# Reading a nanobody interface one substitution at a time

The target is the cellobiose-specific IIB component of the PTS system from Marinilactibacillus.

Target sequence: MSRKHILLICATGMSTNMLVSKMRKAAEKHKLEVNITAVSANDADARLISEEIDIILLGPQVRYMKSKFLKKVEEKQIEVHVIETKDYGMMNADKILLEVLNGTEKNTDE

Starting nanobody (VHH), numbered sequentially along the chain: QVQLQESGGGLVQAGGSLRLSCAASGSSSRILRMGWYRQAPGKQREFVAISLTKITNYAGSVKGRFTISRDNAKNTVYLQMNSLEPEDTAVYYCNVYVGNRDYWGQGTQVTVSA

This is the structural model for those sequences.
Amino acid sequence: MSRKHILLICATGMSTNMLVSKMRKAAEKHKLEVNITAVSANDADARLISEEIDIILLGPQVRYMKSKFLKKVEEKQIEVHVIETKDYGMMNADKILLEVLNGTEKNTDE
Amino acid sequence: QVQLQESGGGLVQAGGSLRLSCAASGSSSRILRMGWYRQAPGKQREFVAISLTKITNYAGSVKGRFTISRDNAKNTVYLQMNSLEPEDTAVYYCNVYVGNRDYWGQGTQVTVSA
């Protein structure tokens, strides 16, 4: 059984790496079998071609790109969500991970 | 001040079935994860099953015999336990994760006789 793959797309920097690490630890803590990786916005298109992604999580700094990714994955079974600025800044990894895996929300931007 | 109310435990013969339920109330926040753990006498509490909307997971020892489900409208999680074995004898605890905290039920005894 293949694991769900969550791709975090952010601006570059240490905060992205730290959040991914915390989300991986949250997955272990919560007994979730998921893959969590990250890529810069500039490299996201290549990653989407080379890997099977189930969920795209956009960092708040790149939220303006949501409609681009929604169109790009329109014909695929890939969800696109934006991380709340508060959760990203506070690195609320458990909340981010559990909410996206519980969401029945459509791909929308607030 | 989440409150958990478990039910469905009891005594059953090997090969039998039980269904546990756990209703959560008192949360002002969305309940993010619901699950079941168990603790047999003299052992550590161990994972049994967890449910999120998009993902479930089971301990290897119960896979194929136990089924977790949830009714989000009622904030209730269920554990259908089939093909019960004496090794399944334990106190079963409902667990929910909400507001960055785990909450635990009081536990319900399941006893499987040979």

A structure prediction model computed every structure and binding outcome described here; none was measured in a laboratory.

## R30N + R33N

What happens when two CDR1 arginines of the starting nanobody, the first parent sequence, both become asparagine? R30 packs against the target's N102 and its side chain hydrogen-bonds to that residue's backbone. R33 packs against the target's H30 and hydrogen-bonds to it.

Result: The variant ranks about level with the parent sequence, which stays unchanged. N30 has no steady target contact, while N33 keeps the hydrogen bond to target H30. Nearby, binder I31 gains a backbone hydrogen bond to target N102, which may help offset what R30 gave up.

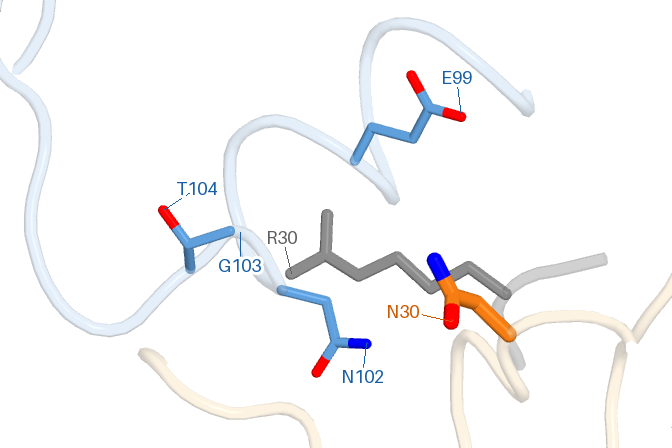
Close-up of R30N, with the old side chain in gray, the new one in orange and target residues E99, N102, G103 and T104 in blue. These views use one predicted model apiece and draw its polar contacts as dashes; the description keeps to bonds found in a majority of the models.

## R30K + R33N

Does it matter if position 30 keeps its positive charge? This variant pairs R30K with R33N, again in CDR1 and against the same parent sequence, so the old contacts are those with target N102 and H30.

Result: Predicted affinity hardly moves, and the parent sequence stays. K30 only grazes target N102, and N33 sits loosely near target H30, L98 and N102. Since the pair with N30 also ranks level, a positive charge at position 30 is probably not essential here.

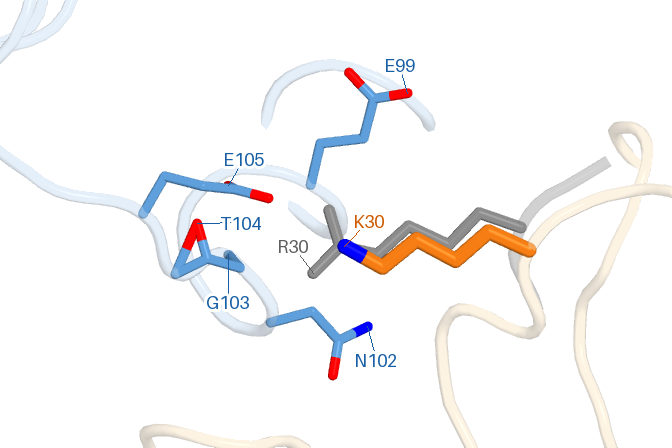
Close-up of R30K, with target residues E99, N102, G103, T104 and E105 drawn.

## Y97Q

Can a polar amide stand in for the aromatic ring of Y97? This CDR3 residue packs against the target's H30, D94 and L98.

Result: The variant ranks worse, and the parent sequence is kept. Q97 stays near the same three target residues but makes only loose contact. The likely reason is the loss of a broad aromatic surface, which glutamine cannot replace.

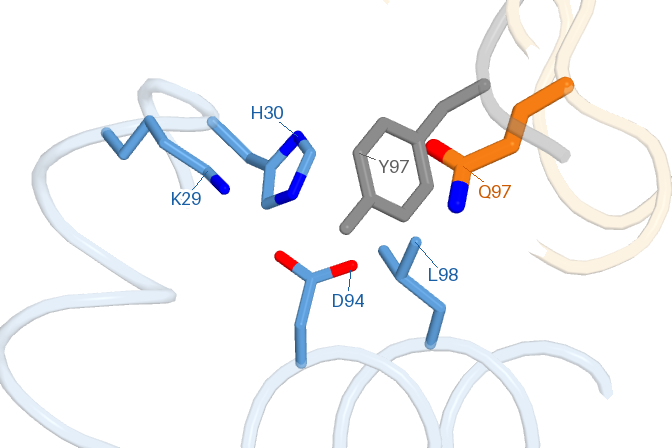
Close-up of Y97Q, with target residues K29, H30, D94 and L98 drawn.

## L52R

How does a long, charged side chain fare at position 52? L52, in CDR2, packs against the target's L98, L101 and N102.

Result: Predicted affinity falls far below that of the parent sequence, which remains in place. The model gives no reliable placement for R52, so its contacts cannot be read. A plausible reason is that a charged group is poorly suited to a site lined by two target leucines.

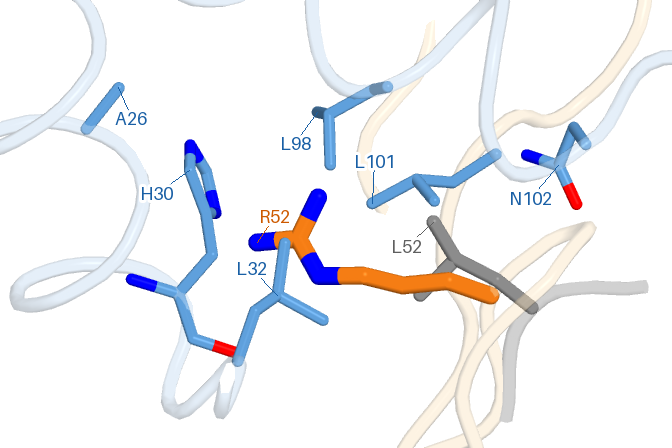
Close-up of L52R, laid onto the parent's pose, with target residues A26, H30, L32, L98, L101 and N102 drawn.

## L32F

Would a larger, aromatic side chain do more at position 32? L32, in CDR1, packs against the target's L98 and E99, and its backbone hydrogen-bonds to target N102.

Result: The modelled interaction is neither clearly stronger nor clearly weaker, so the parent sequence stands. F32 repeats every one of those contacts. Both side chains are hydrophobic, and the extra size seems to bring little.

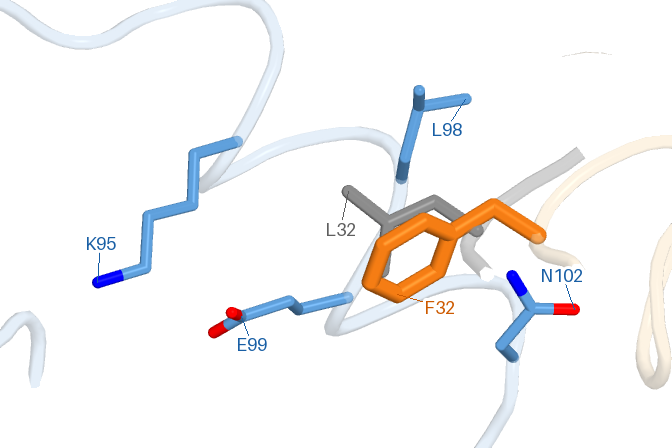
Close-up of L32F, with target residues K95, L98, E99 and N102 drawn.

## K54L + G99S

What if a well-connected lysine gives way to a greasy side chain, alongside a small change in CDR3? K54, in CDR2, forms a salt bridge with target E79, hydrogen-bonds through its side chain to the backbone of target V100, pairs backbone to backbone with target L101, and packs against target L101 and G103. G99 has no steady target contact.

Result: The variant ranks better, and both substitutions enter the parent sequence. L54 keeps the backbone pairing and the packing on target L101 but loses the salt bridge; S99 still has no steady contact. Leucine may suit target L101 well, though the two substitutions were never separated.

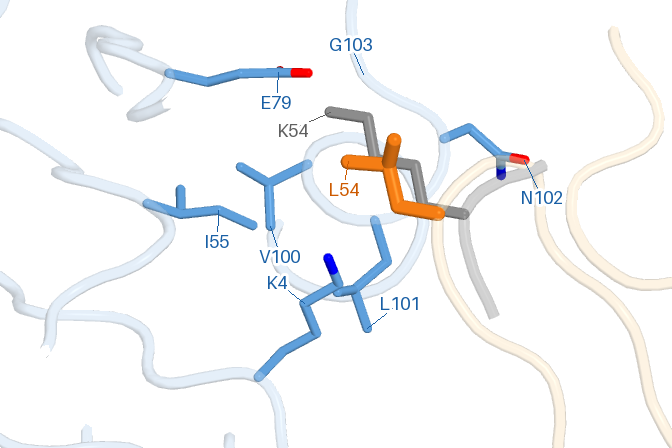
Close-up of K54L, with target residues K4, I55, E79, V100, L101, N102 and G103 drawn.

## T53N

Is asparagine a good match for the target's N102? In the parent sequence, T53 of CDR2 packs against that residue, hydrogen-bonds to it through its own backbone, and uses its side chain to reach both the backbone and the side chain of N102.

Result: Predicted affinity rises, and T53N joins the parent sequence. N53 keeps the packing, the backbone hydrogen bond and the side-chain bond to the backbone of target N102, but not the bond to its side chain. The contact list is shorter, so it does not explain the gain.

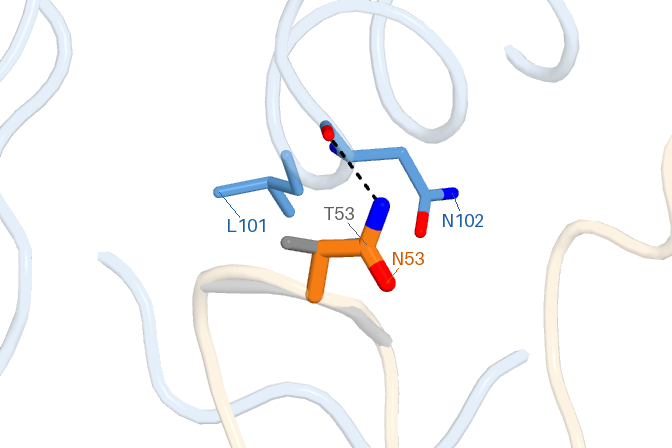
Close-up of T53N, with target residues L101 and N102 drawn.

## L54M + Y97E

Can the binder take methionine in CDR2 and an acid in CDR3 together? L54 packs against the target's E79, L101 and N102 and pairs with the L101 backbone. Y97 packs against target H30 and L98.

Result: The variant ranks far worse, leaving the parent sequence as it was. M54 still pairs with target L101 and packs against target I55, E79 and L101, whereas E97 merely skims target H30 and L98. The weaker contact at position 97 may be the larger problem, but the pair does not prove it.

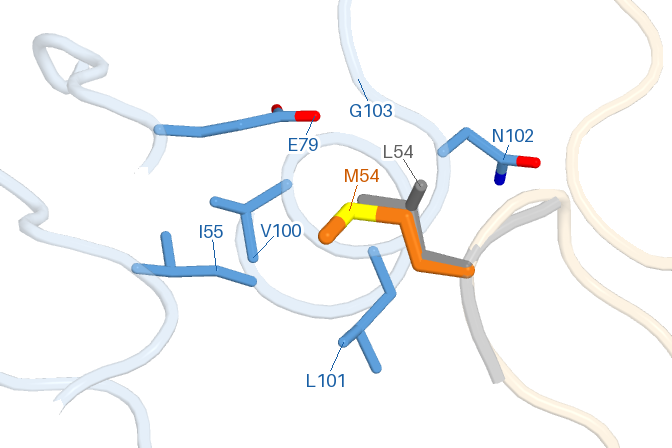
Close-up of L54M, with target residues I55, E79, V100, L101, N102 and G103 drawn.

## L52V

If position 52 stays hydrophobic but gets smaller, what changes? L52 packs against the target's L98, L101 and N102.

Result: The modelled interaction gets weaker, and the parent sequence is retained. V52 packs against target L32, L98 and L101 but no longer N102. Binder residues N53 and L54 also lose backbone hydrogen bonds to the target. Valine's smaller side chain probably fills the site less well.

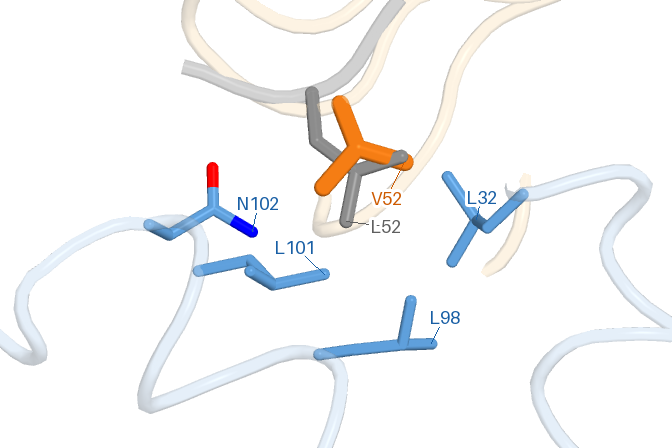
Close-up of L52V, with target residues L32, L98, L101 and N102 drawn.

## N57D

What does a negative charge do at position 57? N57, in CDR2, hydrogen-bonds through its side chain to the backbone of the target's K31 and packs against target E33.

Result: Predicted affinity drops sharply, so the parent sequence is unchanged. D57 now sits close to target E33, which is also acidic. Asparagine and aspartate are nearly the same size, so repulsion between like charges is the probable cause.

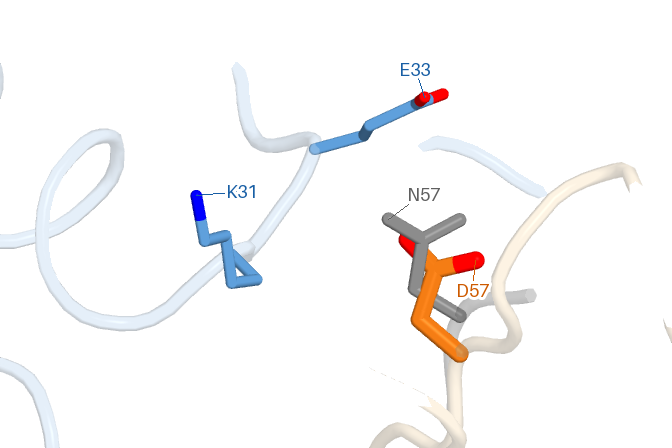
Close-up of N57D, with target residues K31 and E33 drawn.

## I50N

Should position 50 be greasy or polar? I50, in CDR2, packs against the target's K31 and L32.

Result: The variant ranks better, and I50N is carried forward in the parent sequence. N50 hydrogen-bonds through its side chain to the backbones of target H30 and K31. Around it, binder N57 shifts its side-chain bond to the backbone of target E33, and binder K63, in the framework, forms a salt bridge with that glutamate. A polar side chain able to bond with exposed backbone likely suits this spot.

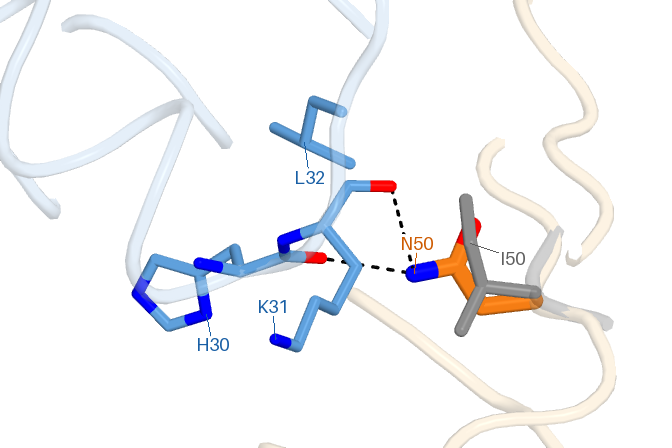
Close-up of I50N, with target residues H30, K31 and L32 drawn.

## I55F

Is there room for a phenylalanine at position 55? I55, in CDR2, packs against the target's K4 and L101.

Result: The variant ranks far worse, and the parent sequence holds. F55 packs against target L32, V34 and L101, but binder N50 loses its bond to the K31 backbone and binder L54 its backbone pairing with target L101. The bulkier ring probably disturbs its neighbors.

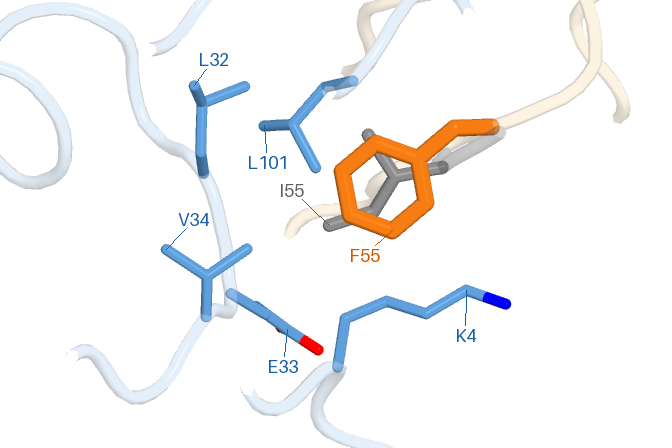
Close-up of I55F, with target residues K4, L32, E33, V34 and L101 drawn.

## L52G

How much does the interface depend on having a side chain at position 52 at all? L52 packs against target L98, L101 and N102, and glycine takes that side chain away.

Result: Predicted affinity falls steeply, and the parent sequence stays. The model does not settle on a dependable pose, so there are no new contacts to interpret. Losing the hydrophobic side chain is the simplest explanation.

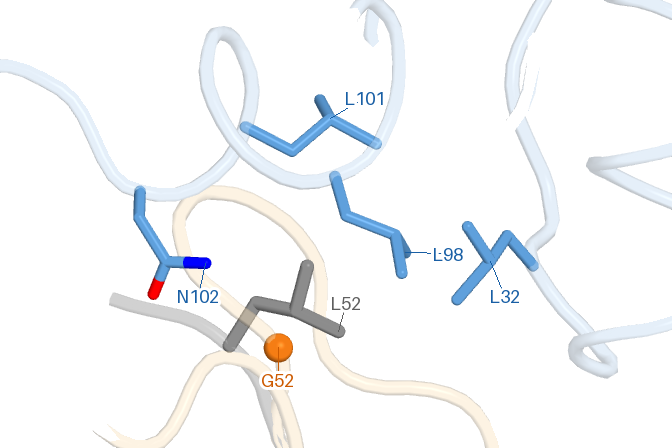
Close-up of L52G, laid onto the parent's pose, with target residues L32, L98, L101 and N102 drawn.

## L32K

Could a lysine at position 32 make use of the target's acidic E99? In the current parent sequence, L32 packs against target L98, and its backbone hydrogen-bonds to target N102.

Result: The variant ranks about the same, and the parent sequence is not replaced. K32 keeps both contacts and adds a salt bridge with target E99. That bridge may be worth little if it is exposed to water.

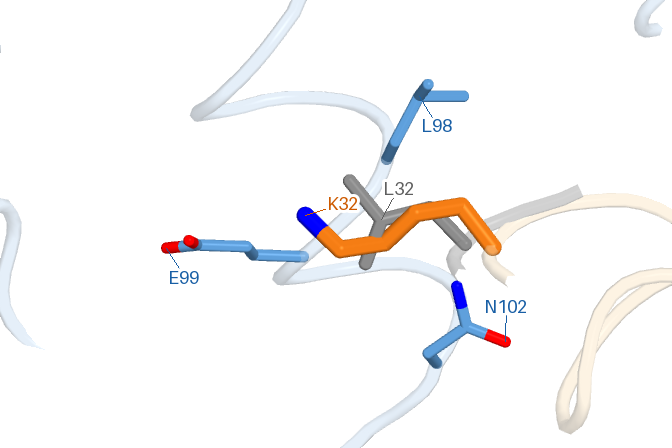
Close-up of L32K, with target residues L98, E99 and N102 drawn.

## N57L + Y97V

What if two polar-edged contacts are both made purely hydrophobic? N57 packs against the target's K31 and L32 and hydrogen-bonds through its side chain to the E33 backbone. Y97 packs against target H30 and L98.

Result: The modelled interaction becomes far weaker, and the parent sequence is kept. Neither new side chain is placed reliably. Leucine cannot make asparagine's side-chain hydrogen bond and valine lacks tyrosine's ring, but how much each contributes is unresolved.

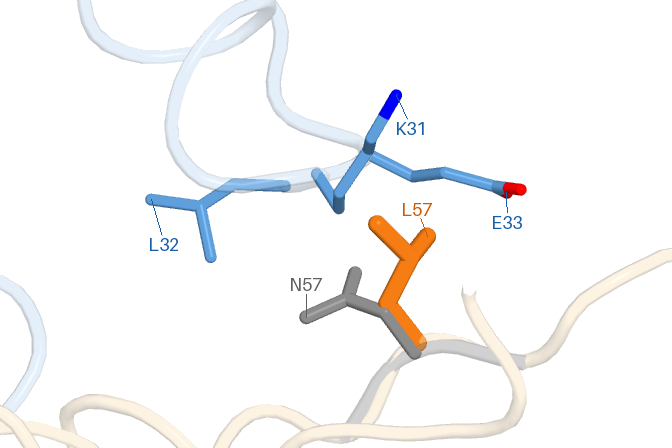
Close-up of N57L, laid onto the parent's pose, with target residues K31, L32 and E33 drawn.

## R33Y + N53L

Can CDR1 take an aromatic residue while CDR2 takes a greasy one? R33 hydrogen-bonds to the target's H30. N53 packs against target N102 and bonds to it through both its backbone and its side chain.

Result: The variant ranks far worse, so the parent sequence remains. Y33 packs against target H30 and L98 and bonds to the H30 backbone, while L53 loses its side-chain hydrogen bond. The whole pose shifts, and L52 no longer packs against target L98. Which substitution is responsible cannot be told.

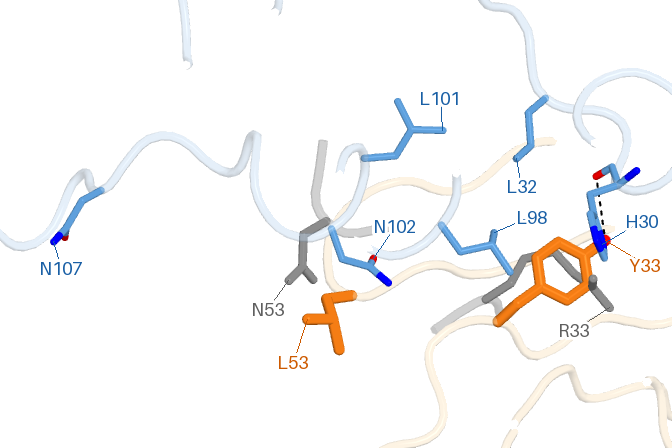
Close-up of N53L + R33Y, with target residues H30, L32, L98, L101, N102 and N107 drawn.

## N50D

Does an acid work where N50 sits? The N50 side chain hydrogen-bonds to the backbones of the target's H30 and K31.

Result: Predicted affinity falls by a large margin, and the parent sequence stands. No trustworthy pose emerges for D50. Because the two side chains are so alike in size, the added negative charge is the likely culprit, even with target K31 nearby.

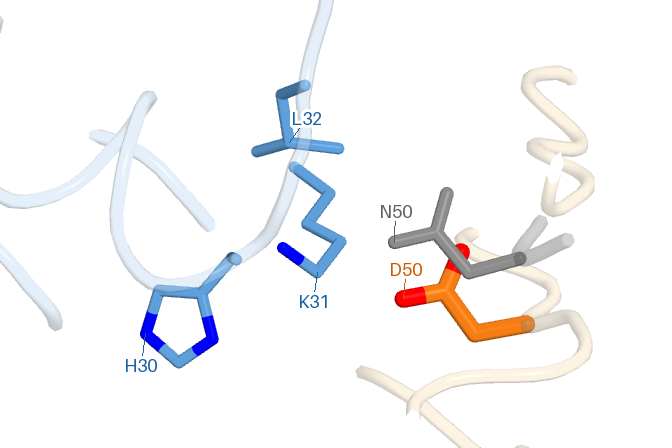
Close-up of N50D, with target residues H30, K31 and L32 drawn.

## L52N

Would a polar side chain of moderate size be accepted at position 52? L52 still packs against the target's L98, L101 and N102.

Result: The variant ranks far worse, and the parent sequence is untouched. The placement of N52 is too uncertain to read. An amide is probably a poor partner for the target's leucines.

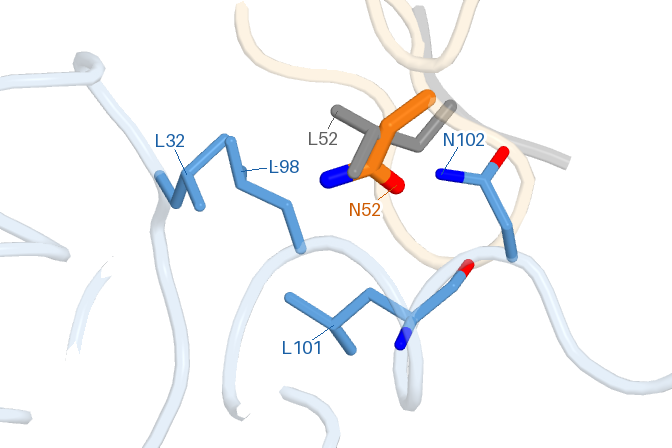
Close-up of L52N, laid onto the parent's pose, with target residues L32, L98, L101 and N102 drawn.

## N53I + L54K

What if position 53 turns greasy while position 54 returns to lysine? N53 bonds to the target's N102 through backbone and side chain and packs against it. L54 pairs with the target's L101 backbone and packs against L101 and N102.

Result: There is no clear change in rank, and the parent sequence stays. I53 keeps the packing and the backbone hydrogen bond. K54 regains its salt bridge with target E79 and its bond to the V100 backbone. These may offset the side-chain bond lost at position 53.

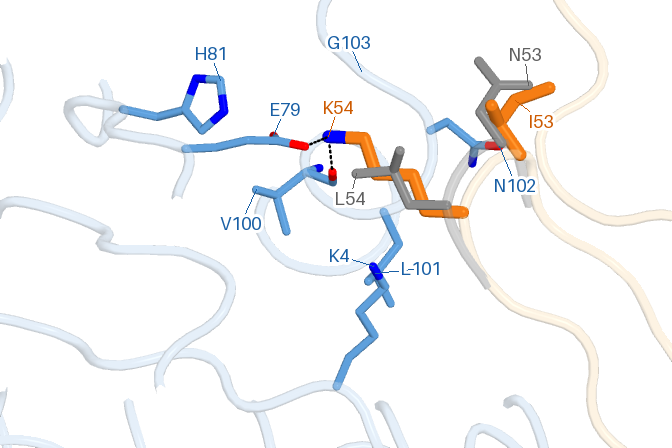
Close-up of L54K + N53I, with target residues K4, E79, H81, V100, L101, N102 and G103 drawn.

## The best design

Which sequence comes out ahead? It is the parent sequence carrying K54L + G99S, T53N and I50N, and it is predicted to bind far better than the starting nanobody.

Best design: QVQLQESGGGLVQAGGSLRLSCAASGSSSRILRMGWYRQAPGKQREFVANSLNLITNYAGSVKGRFTISRDNAKNTVYLQMNSLEPEDTAVYYCNVYVSNRDYWGQGTQVTVSA

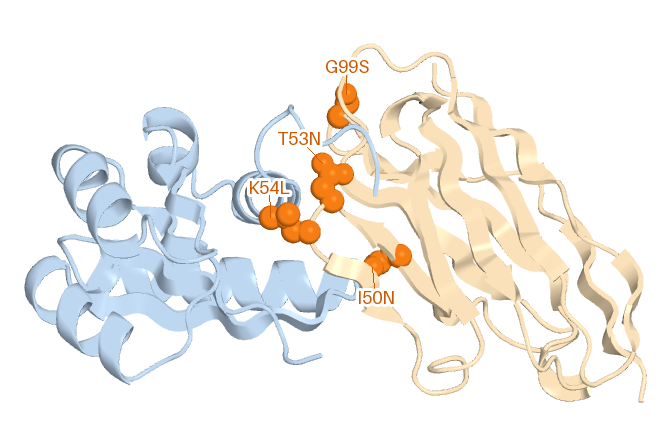
The whole final complex, with the target in pale blue, the binder in pale orange and the side chains that differ from the start as orange spheres.

## What does this target want from a binder?

The predictions favor a CDR2-centered interface. Position 52 needs leucine to pack against target L98, L101 and N102: valine ranks worse, and arginine, glycine and asparagine far worse. Position 55 favors isoleucine over bulkier phenylalanine.

Positions 50 and 57 favor asparagine, whose side chain can bond to the backbone of the target's H30 to E33 stretch. Aspartate ranks far worse at both, so acids are best avoided there. Leucine at 57 was tried only alongside Y97V.

Position 53 favors asparagine over threonine beside target N102, although isoleucine holds level when paired with L54K. Position 54 seems to accept leucine or lysine, but lysine's return was tested only with N53I, and leucine's arrival only with G99S.

In CDR3, position 97 wants tyrosine's aromatic surface against target H30 and L98. Glutamine alone ranks worse; glutamate and valine were tested only in pairs that did far worse. In CDR1, position 32 tolerates leucine, phenylalanine or lysine while its backbone keeps bonding to target N102, and the arginines at 30 and 33 look replaceable in the pairs tried with asparagine at 33.